Our target is the mitochondrial import inner membrane translocase subunit Tim17-A from Schistosoma.

Here is the target sequence: MDDTVGPAAYVLFDELYTKEKVFRSIITSNKTLNIRLLGRFSAFKADSNLVELLSPFQGGAIPCVIVNVKYLTENQKQCFSSQTANERLIQFIGELSISDDKKHYHLTAFSFTFMDGVSLDLYRTVTKITRSYIAYLPSL

And here is the starting binder, an 81-residue miniprotein: DRLEELKKLLKERREIVKKKLAEKGKDPKLEKQLKALDILIKIVDLIMAGNPDNAMKFISDYEEYAEVAEQILEKIEKENQ

In silico complex, binder last:
Amino acid sequence: MDDTVGPAAYVLFDELYTKEKVFRSIITSNKTLNIRLLGRFSAFKADSNLVELLSPFQGGAIPCVIVNVKYLTENQKQCFSSQTANERLIQFIGELSISDDKKHYHLTAFSFTFMDGVSLDLYRTVTKITRSYIAYLPSL
Amino acid sequence: DRLEELKKLLKERREIVKKKLAEKGKDPKLEKQLKALDILIKIVDLIMAGNPDNAMKFISDYEEYAEVAEQILEKIEKENQ
Repeated sequence: MDDTVGPAAYVLFDELYTKEKVFRSIITSNKTLNIRLLGRFSAFKADSNLVELLSPFQGGAIPCVIVNVKYLTENQKQCFSSQTANERLIQFIGELSISDDKKHYHLTAFSFTFMDGVSLDLYRTVTKITRSYIAYLPSL
Repeated sequence: DRLEELKKLLKERREIVKKKLAEKGKDPKLEKQLKALDILIKIVDLIMAGNPDNAMKFISDYEEYAEVAEQILEKIEKENQ
């Protein structure tokens, strides 16, 4: 049993790329990195159990994150096959990794929550409060 | 402990805004600041109770206060360097 029981860190989608060196360093150090990531649902490839997750924030060409949902139940996965899932805000909790070709972040999901109606500005603010006063990540 | 300090600072600022509002009477900017302070205090309480996900859901109805709330937090951070 590995030591993966720690709390999942709140990570803003754009930080994966503005602080990329930090995230890549943690991942390559063989530490388990569990995160909470808010994104916008884009696509579900049911045959491969992959969800394409886009940045919820406006601006820039921010790469997508590939979410592996193989550990979710079939009832949970049905949420992604509905046409009503398109472009909805969703928070995944999972283990962050890098694809074999080193071009994309992958997230192996343990759970998710639709976050309809959430204010993106307040989500960013609450994330900063949480991390400023509860240290989930190594020093930045 | 650091969340307790943030809560204390937010409450102190709320009292300052309440006093200014009483002196000026109706002031939409001060009223918005007062509401934003109430929202921030509740967010801190939810995080302290171990419910940061519930804090995230709580803010879904309060997008119009987001900018003011961020400005308040920036002022507190600058004043407490």

Every structure here is a computed model of the two proteins together, and every binding outcome is a prediction drawn from those models, not a measurement.

We begin by changing the binder's proline 52 to arginine, in helix 3, which is predicted to hurt binding. Neither this mutant nor the starting design, our baseline, settles reliably on the target, so there are no contacts to explain why a long, charged side chain does worse than the compact ring.

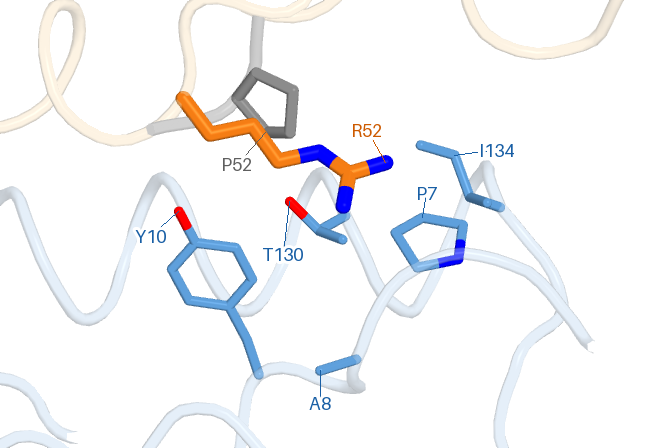
Proline 52 to arginine near the target's Tyr10, Thr130 and Ile134, with the old side chain gray, the new one orange and target residues blue. Here and below, any dashes link polar atoms that lie close in one sampled model; some don't hold up in repeat predictions, and the text doesn't count them.

Here's what glutamate 63 to phenylalanine, in helix 4, does to the binder: it leaves predicted affinity about the same. An acid gives way to an aromatic ring, and the binder's placement stays uncertain.

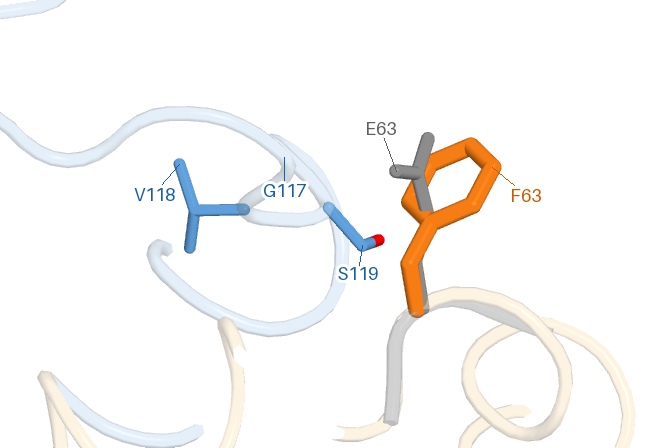
Glutamate 63 to phenylalanine beside the target's Gly117, Val118 and Ser119, with the old binder laid onto the new pose.

Against the target, the mutant taking leucine 6 to histidine, in helix 1, is predicted to perform on par with the baseline. Histidine is more polar, but without a dependable model we can't say what either side chain touches.

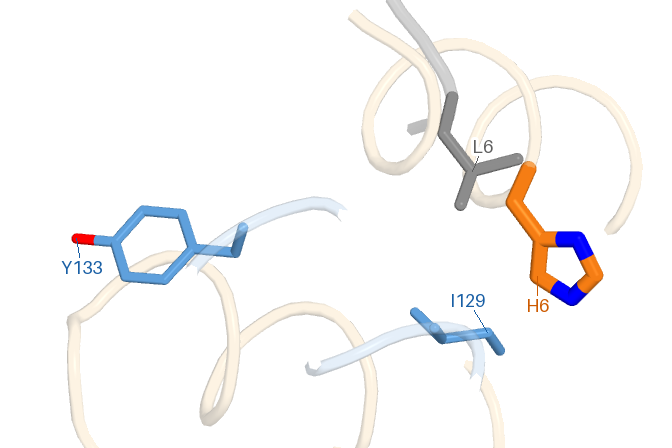
Leucine 6 to histidine, shown with the target's Ile129 and Tyr133.

Predicted binding strength for lysine 57 to phenylalanine, in helix 3, also seems level with the baseline. Trading a positive charge for hydrophobic surface still gives the binder no definite place to sit.

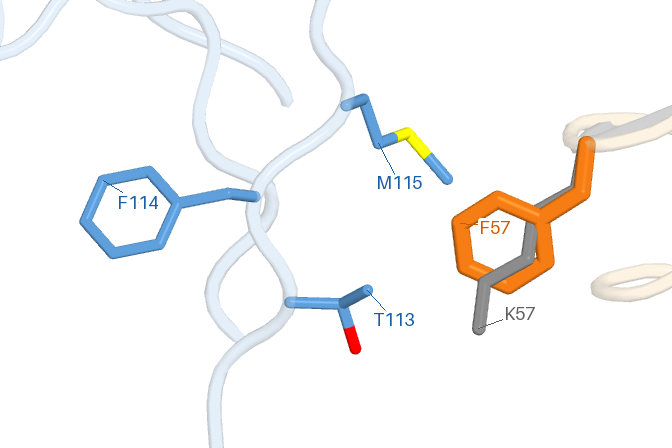
Lysine 57 to phenylalanine, shown with the target's Thr113, Phe114 and Met115.

Next we evaluate isoleucine 47 to phenylalanine, in helix 2, which weakens predicted binding. Both are hydrophobic, so the ring's size or shape may be the trouble, though the models are too uncertain to show it.

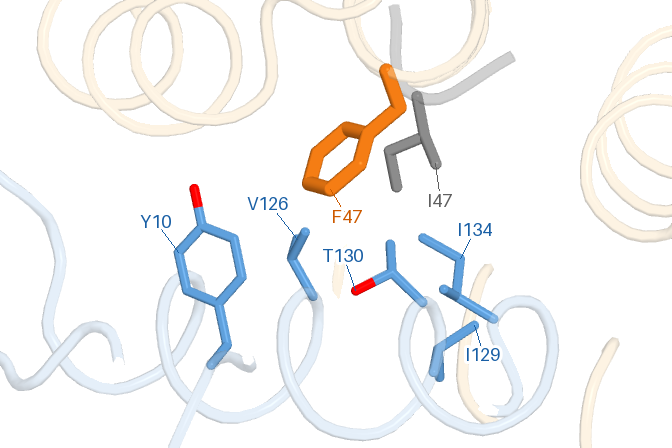
Isoleucine 47 to phenylalanine among the target's Val126, Ile129 and Thr130.

Here's what lysine 57 to histidine does together with alanine 66 to tryptophan: the pair lowers predicted affinity. These sit in helices 3 and 4, and the second adds considerable bulk. The complex remains unresolved, and we can't divide the blame between them.

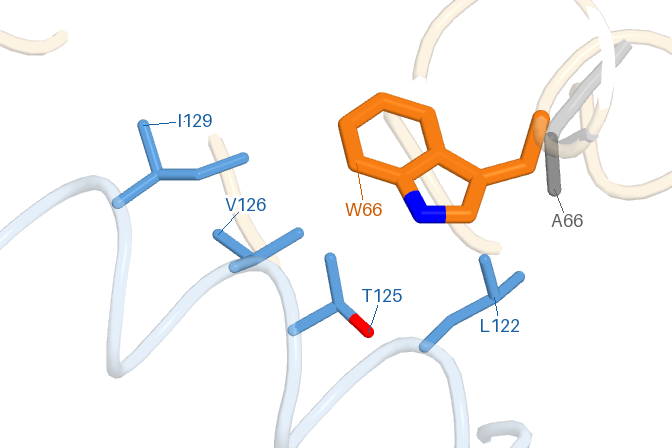
Alanine 66 to tryptophan near the target's Leu122, Thr125 and Val126, with the old binder laid onto the new pose.

Back in helix 1, the leucine 6 to glutamate mutant is predicted to perform worse than the baseline. Again we have no trustworthy contacts. Since histidine is tolerated here, the position may accept some polarity while disfavoring a full negative charge.

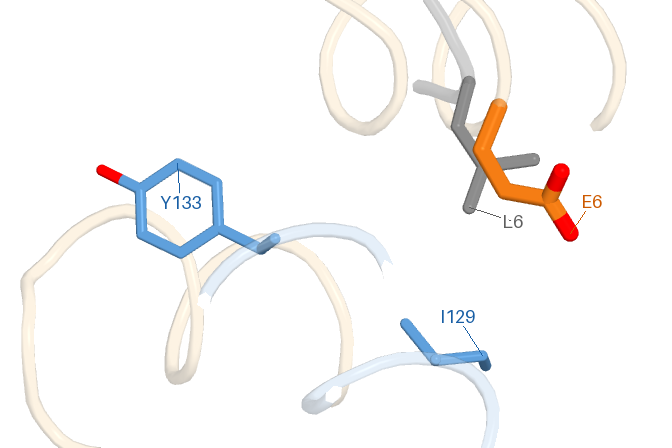
Leucine 6 to glutamate, shown with the target's Ile129 and Tyr133.

Predicted binding strength for glutamate 63 to aspartate seems higher than for the baseline. For the first time the binder takes up a well-defined position, with its Asp63 lying against the target's loop residue Ser119 and hydrogen bonding to it.

The charge is unchanged and the side chain is one carbon shorter. A plausible reading is that aspartate holds its carboxylate at the right distance for the serine, whereas glutamate is longer and floppier and phenylalanine has no equivalent polar group. This mutant becomes the baseline.

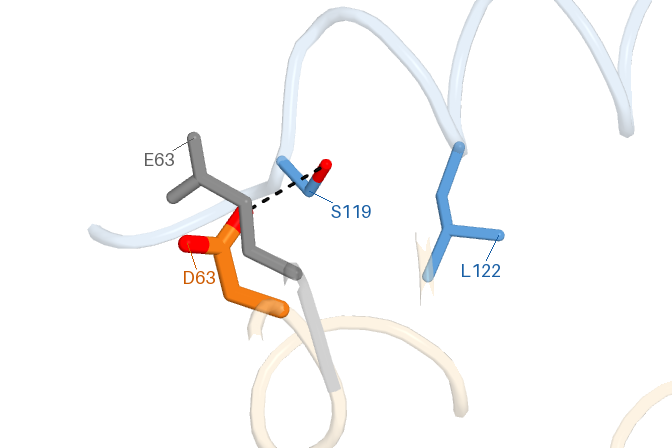
Glutamate 63 to aspartate beside the target's Ser119 and Leu122.

We then evaluate aspartate 63 to asparagine with leucine 73 to asparagine, both in helix 4, which hurts predicted binding. In the baseline, Asp63 bonds to the target's Ser119 and Leu73 grazes the target's Thr125 and Ile129. In the mutant, the placement is uncertain again. A neutral amide may be a weaker partner for the serine, or losing the hydrophobic leucine may matter; this pair can't tell us which.

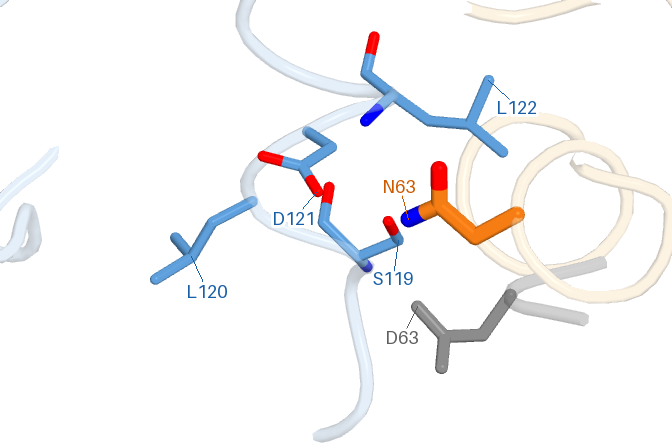
Aspartate 63 to asparagine near the target's Ser119, Asp121 and Leu122, with the mutant laid onto the earlier design's pose.

Here's what serine 60 to lysine does: it lowers predicted affinity. The serine sits in the binder's loop after helix 3, in light contact with the target's Asp116, Gly117 and Val118. You might expect a lysine to pair with that aspartate, yet the model loses its defined arrangement. Perhaps two loops this close suit a small side chain better.

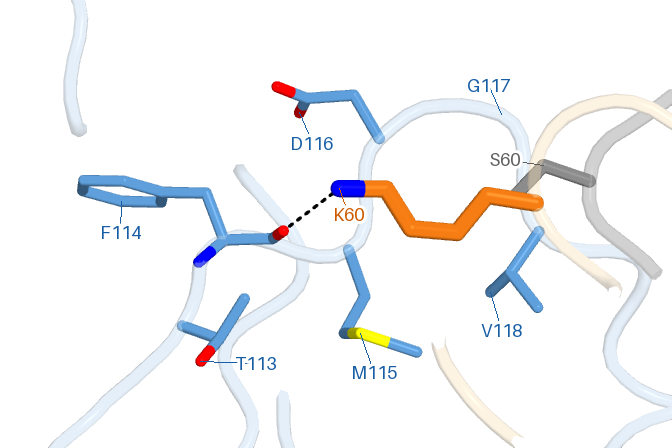
Serine 60 to lysine beside the target's Asp116, Gly117 and Val118.

The mutant combining methionine 48 to phenylalanine with aspartate 53 to lysine is predicted to perform far worse than the baseline, and no reliable docking survives. The binder's Met48, in helix 2, only brushes the target's Tyr133. Its Asp53, in helix 3, does much more, hydrogen bonding to the target's Tyr10 through both backbone and side chain and forming a salt bridge with the target's Arg36. Putting a positive charge opposite that arginine is the likelier cause, though it isn't tested alone.

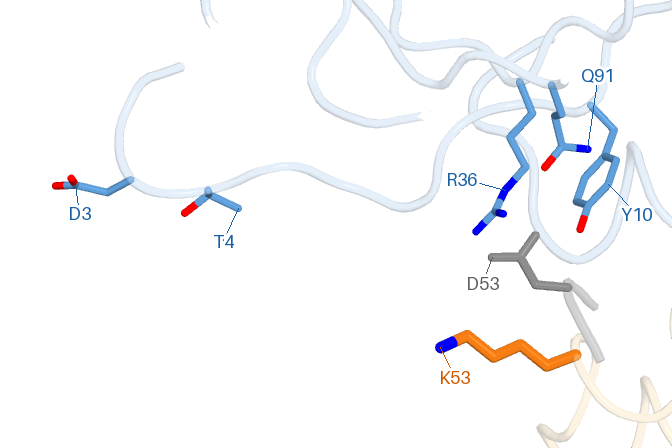
Aspartate 53 to lysine, shown with the target's Tyr10, Arg36 and Gln91.

Predicted binding strength for glutamate 70 to tyrosine, in helix 4, seems lower than for the baseline. The glutamate rests against the target's Asp121, so removing one of these like charges looks attractive. But with tyrosine the binder no longer finds a convincing position. The contacts don't explain this, and they remind us that relieving an apparent repulsion guarantees nothing.

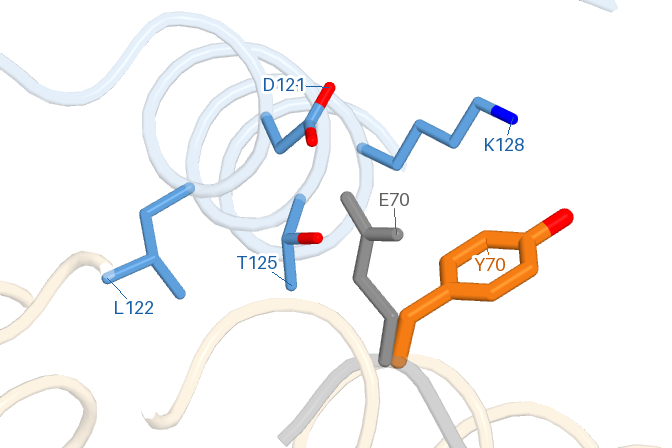
Glutamate 70 to tyrosine near the target's Asp121, Thr125 and Lys128.

Now we evaluate isoleucine 59 to threonine, in helix 3, which helps predicted binding by a large margin. The isoleucine lies against the target's Val118, Leu122, Tyr123 and Val126. Threonine keeps only the Leu122 contact, but adds a hydrogen bond to the backbone of the target's Ser119. It is branched like isoleucine, yet smaller and tipped with a hydroxyl, which probably suits this boundary between hydrophobic side chains and exposed backbone.

The interface shifts elsewhere too. The binder's Arg2 gains a hydrogen bond to the backbone of the target's Ser132, and its Asp53 now bonds to the target's Gln91 and leans on Met115. Meanwhile, the binder's Ile47 and Pro52 stop packing against the target's Thr130, and Ile47 also leaves Tyr133. The gain may therefore reflect a reseating of the whole binder. We carry Thr59 forward alongside Asp63.

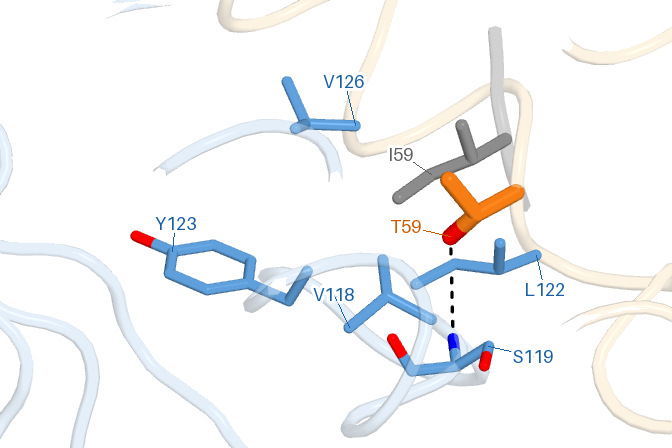
Isoleucine 59 to threonine among the target's Val118, Ser119, Leu122, Tyr123 and Val126.

Here's what proline 52 to valine does: it keeps predicted affinity about unchanged. Proline rests on the target's Tyr10, and valine does the same while also reaching the target's Thr130. That extra contact brings no clear benefit, so proline stays. Recalling the arginine in the starting design, we can infer a preference for something compact and nonpolar here.

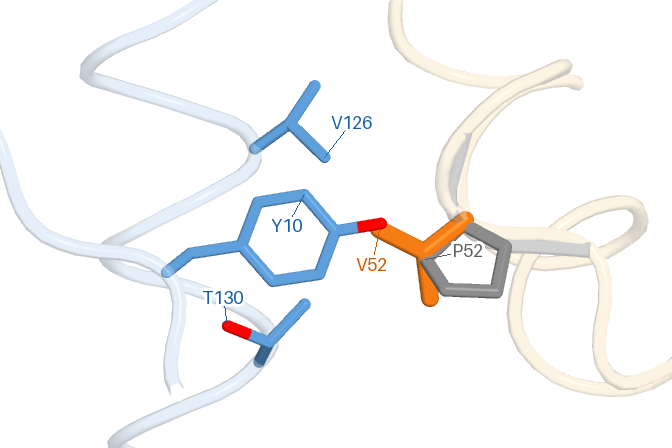
Proline 52 to valine, shown with the target's Tyr10, Val126 and Thr130.

The mutant pairing aspartate 53 to serine with tyrosine 62 to tryptophan is predicted to perform far worse than the baseline. Serine is short and neutral. It retains only a faint touch on the target's Tyr10 and Gln91, giving up the hydrogen bonds, the Arg36 salt bridge and the Met115 contact. In the binder's loop, tryptophan spreads over the target's Asp121, Leu122 and Thr125, where tyrosine only skims Leu122.

The binder's Ile47 picks up the target's Val126, but its Ile43 loses that residue, its Lys57 leaves the target's Met115, and its Thr59 loses the bond to the target's Ser119. Added packing apparently can't replace the polar network, although the tryptophan might itself be pushing the binder out of place.

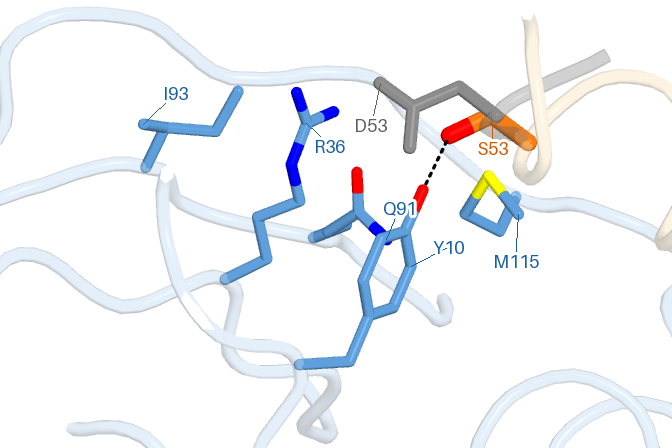
Aspartate 53 to serine, shown with the target's Tyr10, Arg36, Gln91 and Met115.

Predicted binding strength for methionine 56 to isoleucine with aspartate 61 to glycine seems higher than for the baseline. In helix 3, isoleucine keeps methionine's contacts with the target's Tyr10, Met115, Tyr123 and Val126, and adds Val118. In the binder's loop, the aspartate has no lasting partner, while glycine just reaches the target's Gly117. Nearby, the binder's Pro52, Asp53 and Ala55 gain packing against the target's Thr130, Tyr10 and Val126, respectively.

The stiffer, branched isoleucine may fill this hydrophobic patch better, and glycine may let the loops approach more closely. We can't separate the two effects, and both mutations enter the baseline.

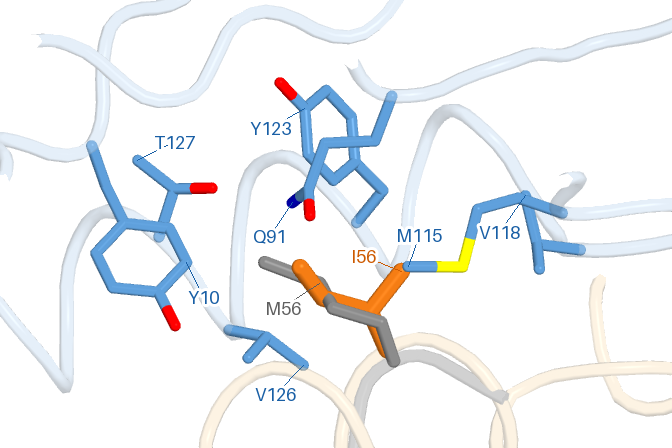
Methionine 56 to isoleucine among the target's Tyr10, Met115, Val118, Tyr123 and Val126.

We evaluate arginine 2 to lysine, in helix 1, which neither helps nor hurts predicted binding appreciably. Lysine still lies along the target's Tyr133 but drops arginine's hydrogen bond to the backbone of the target's Ser132. That bond therefore looks dispensable. The baseline keeps its arginine.

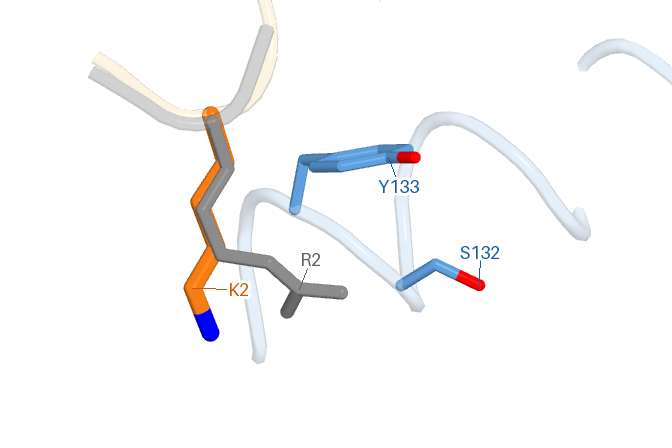
Arginine 2 to lysine beside the target's Ser132 and Tyr133.

Here's what leucine 40 to phenylalanine does together with isoleucine 47 to glycine: predicted affinity falls sharply. Both are in helix 2, where Leu40 just grazes the target's Thr125 and Ile47 sits against the target's Ile129 and Thr130. The mutant has no dependable placement. Glycine removes that hydrophobic side chain and tends to loosen a helix, while the new ring may crowd its neighbors, so either could contribute.

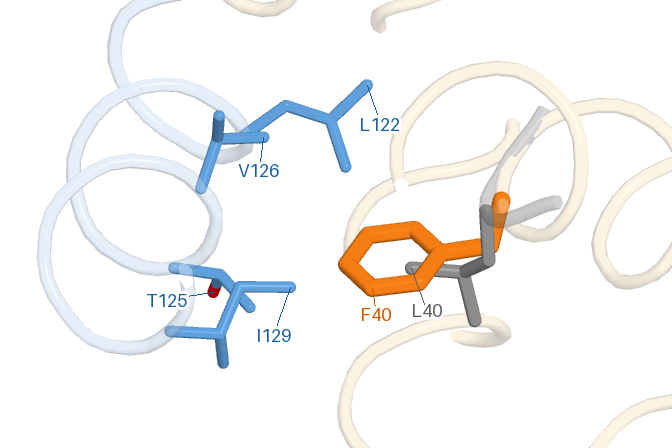
Leucine 40 to phenylalanine near the target's Leu122, Thr125, Val126 and Ile129.

The mutant combining leucine 40 to glutamine with alanine 69 to leucine is predicted to perform far worse than the baseline, and its position on the target is likewise uncertain. The original residues make only glancing contacts, Leu40 with the target's Thr125 and Ala69, in helix 4, with the target's Leu122. That hardly explains so large a drop. Possibly a polar glutamine or a bulkier leucine disturbs how the binder's own helices fit together.

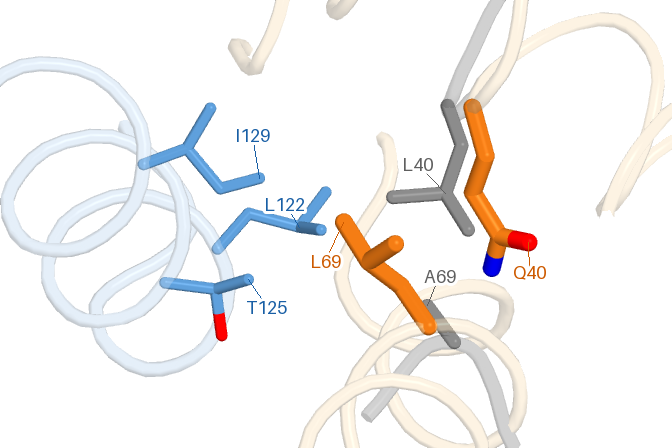
Alanine 69 to leucine and leucine 40 to glutamine near the target's Leu122, Thr125 and Ile129.

The best design overall, then, carries glutamate 63 to aspartate, isoleucine 59 to threonine, methionine 56 to isoleucine and aspartate 61 to glycine. It is predicted to bind far better than the starting design, through a confidently modeled interface.

Here is its sequence: DRLEELKKLLKERREIVKKKLAEKGKDPKLEKQLKALDILIKIVDLIMAGNPDNAIKFTSGYDEYAEVAEQILEKIEKENQ

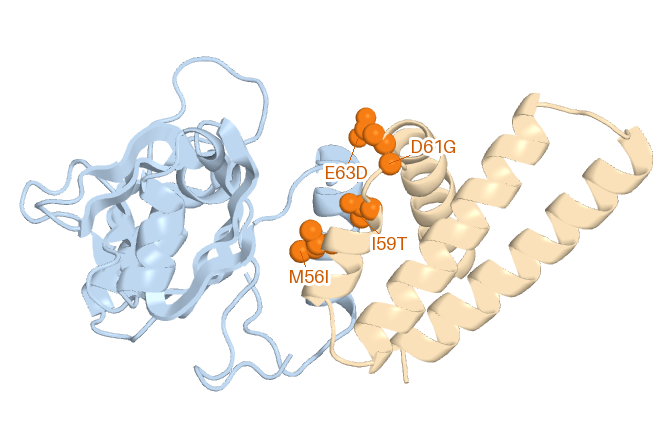
The whole final complex, with the target pale blue, the binder pale orange and the side chains that differ from the start as orange spheres.

So what does this target want? The predictions favor a hydrophobic center held between polar anchors. At the center, the binder's Ile56 fits among the target's Tyr10, Met115, Val118, Tyr123 and Val126. Aliphatic side chains at binder positions 43, 47 and 73 cover the target's helix around Val126, Ile129 and Thr130, and a compact nonpolar residue suits position 52. Farther along, the binder's Arg2, Leu3 and Leu6 meet the target's Tyr133, with lysine an acceptable substitute at position 2.

One anchor is an aspartate at binder position 53, engaging the target's Tyr10, Arg36 and Gln91. The other is at the target's Ser119, where the predictions favor a short acid at binder position 63 and a small hydroxyl side chain at 59, the best-supported individual gains. Beside them, small residues at 60 and 61 appear to suit the target's Gly117.

The predictions argue against arginine at binder position 52, glutamate at 6, phenylalanine at 47, lysine at 60 and tyrosine at 70. With less certainty, because these mutations come in pairs, they also discourage replacing the binder's Asp53 or Leu40, stripping the side chain from its Ile47, or adding bulk at positions 62, 66 and 69.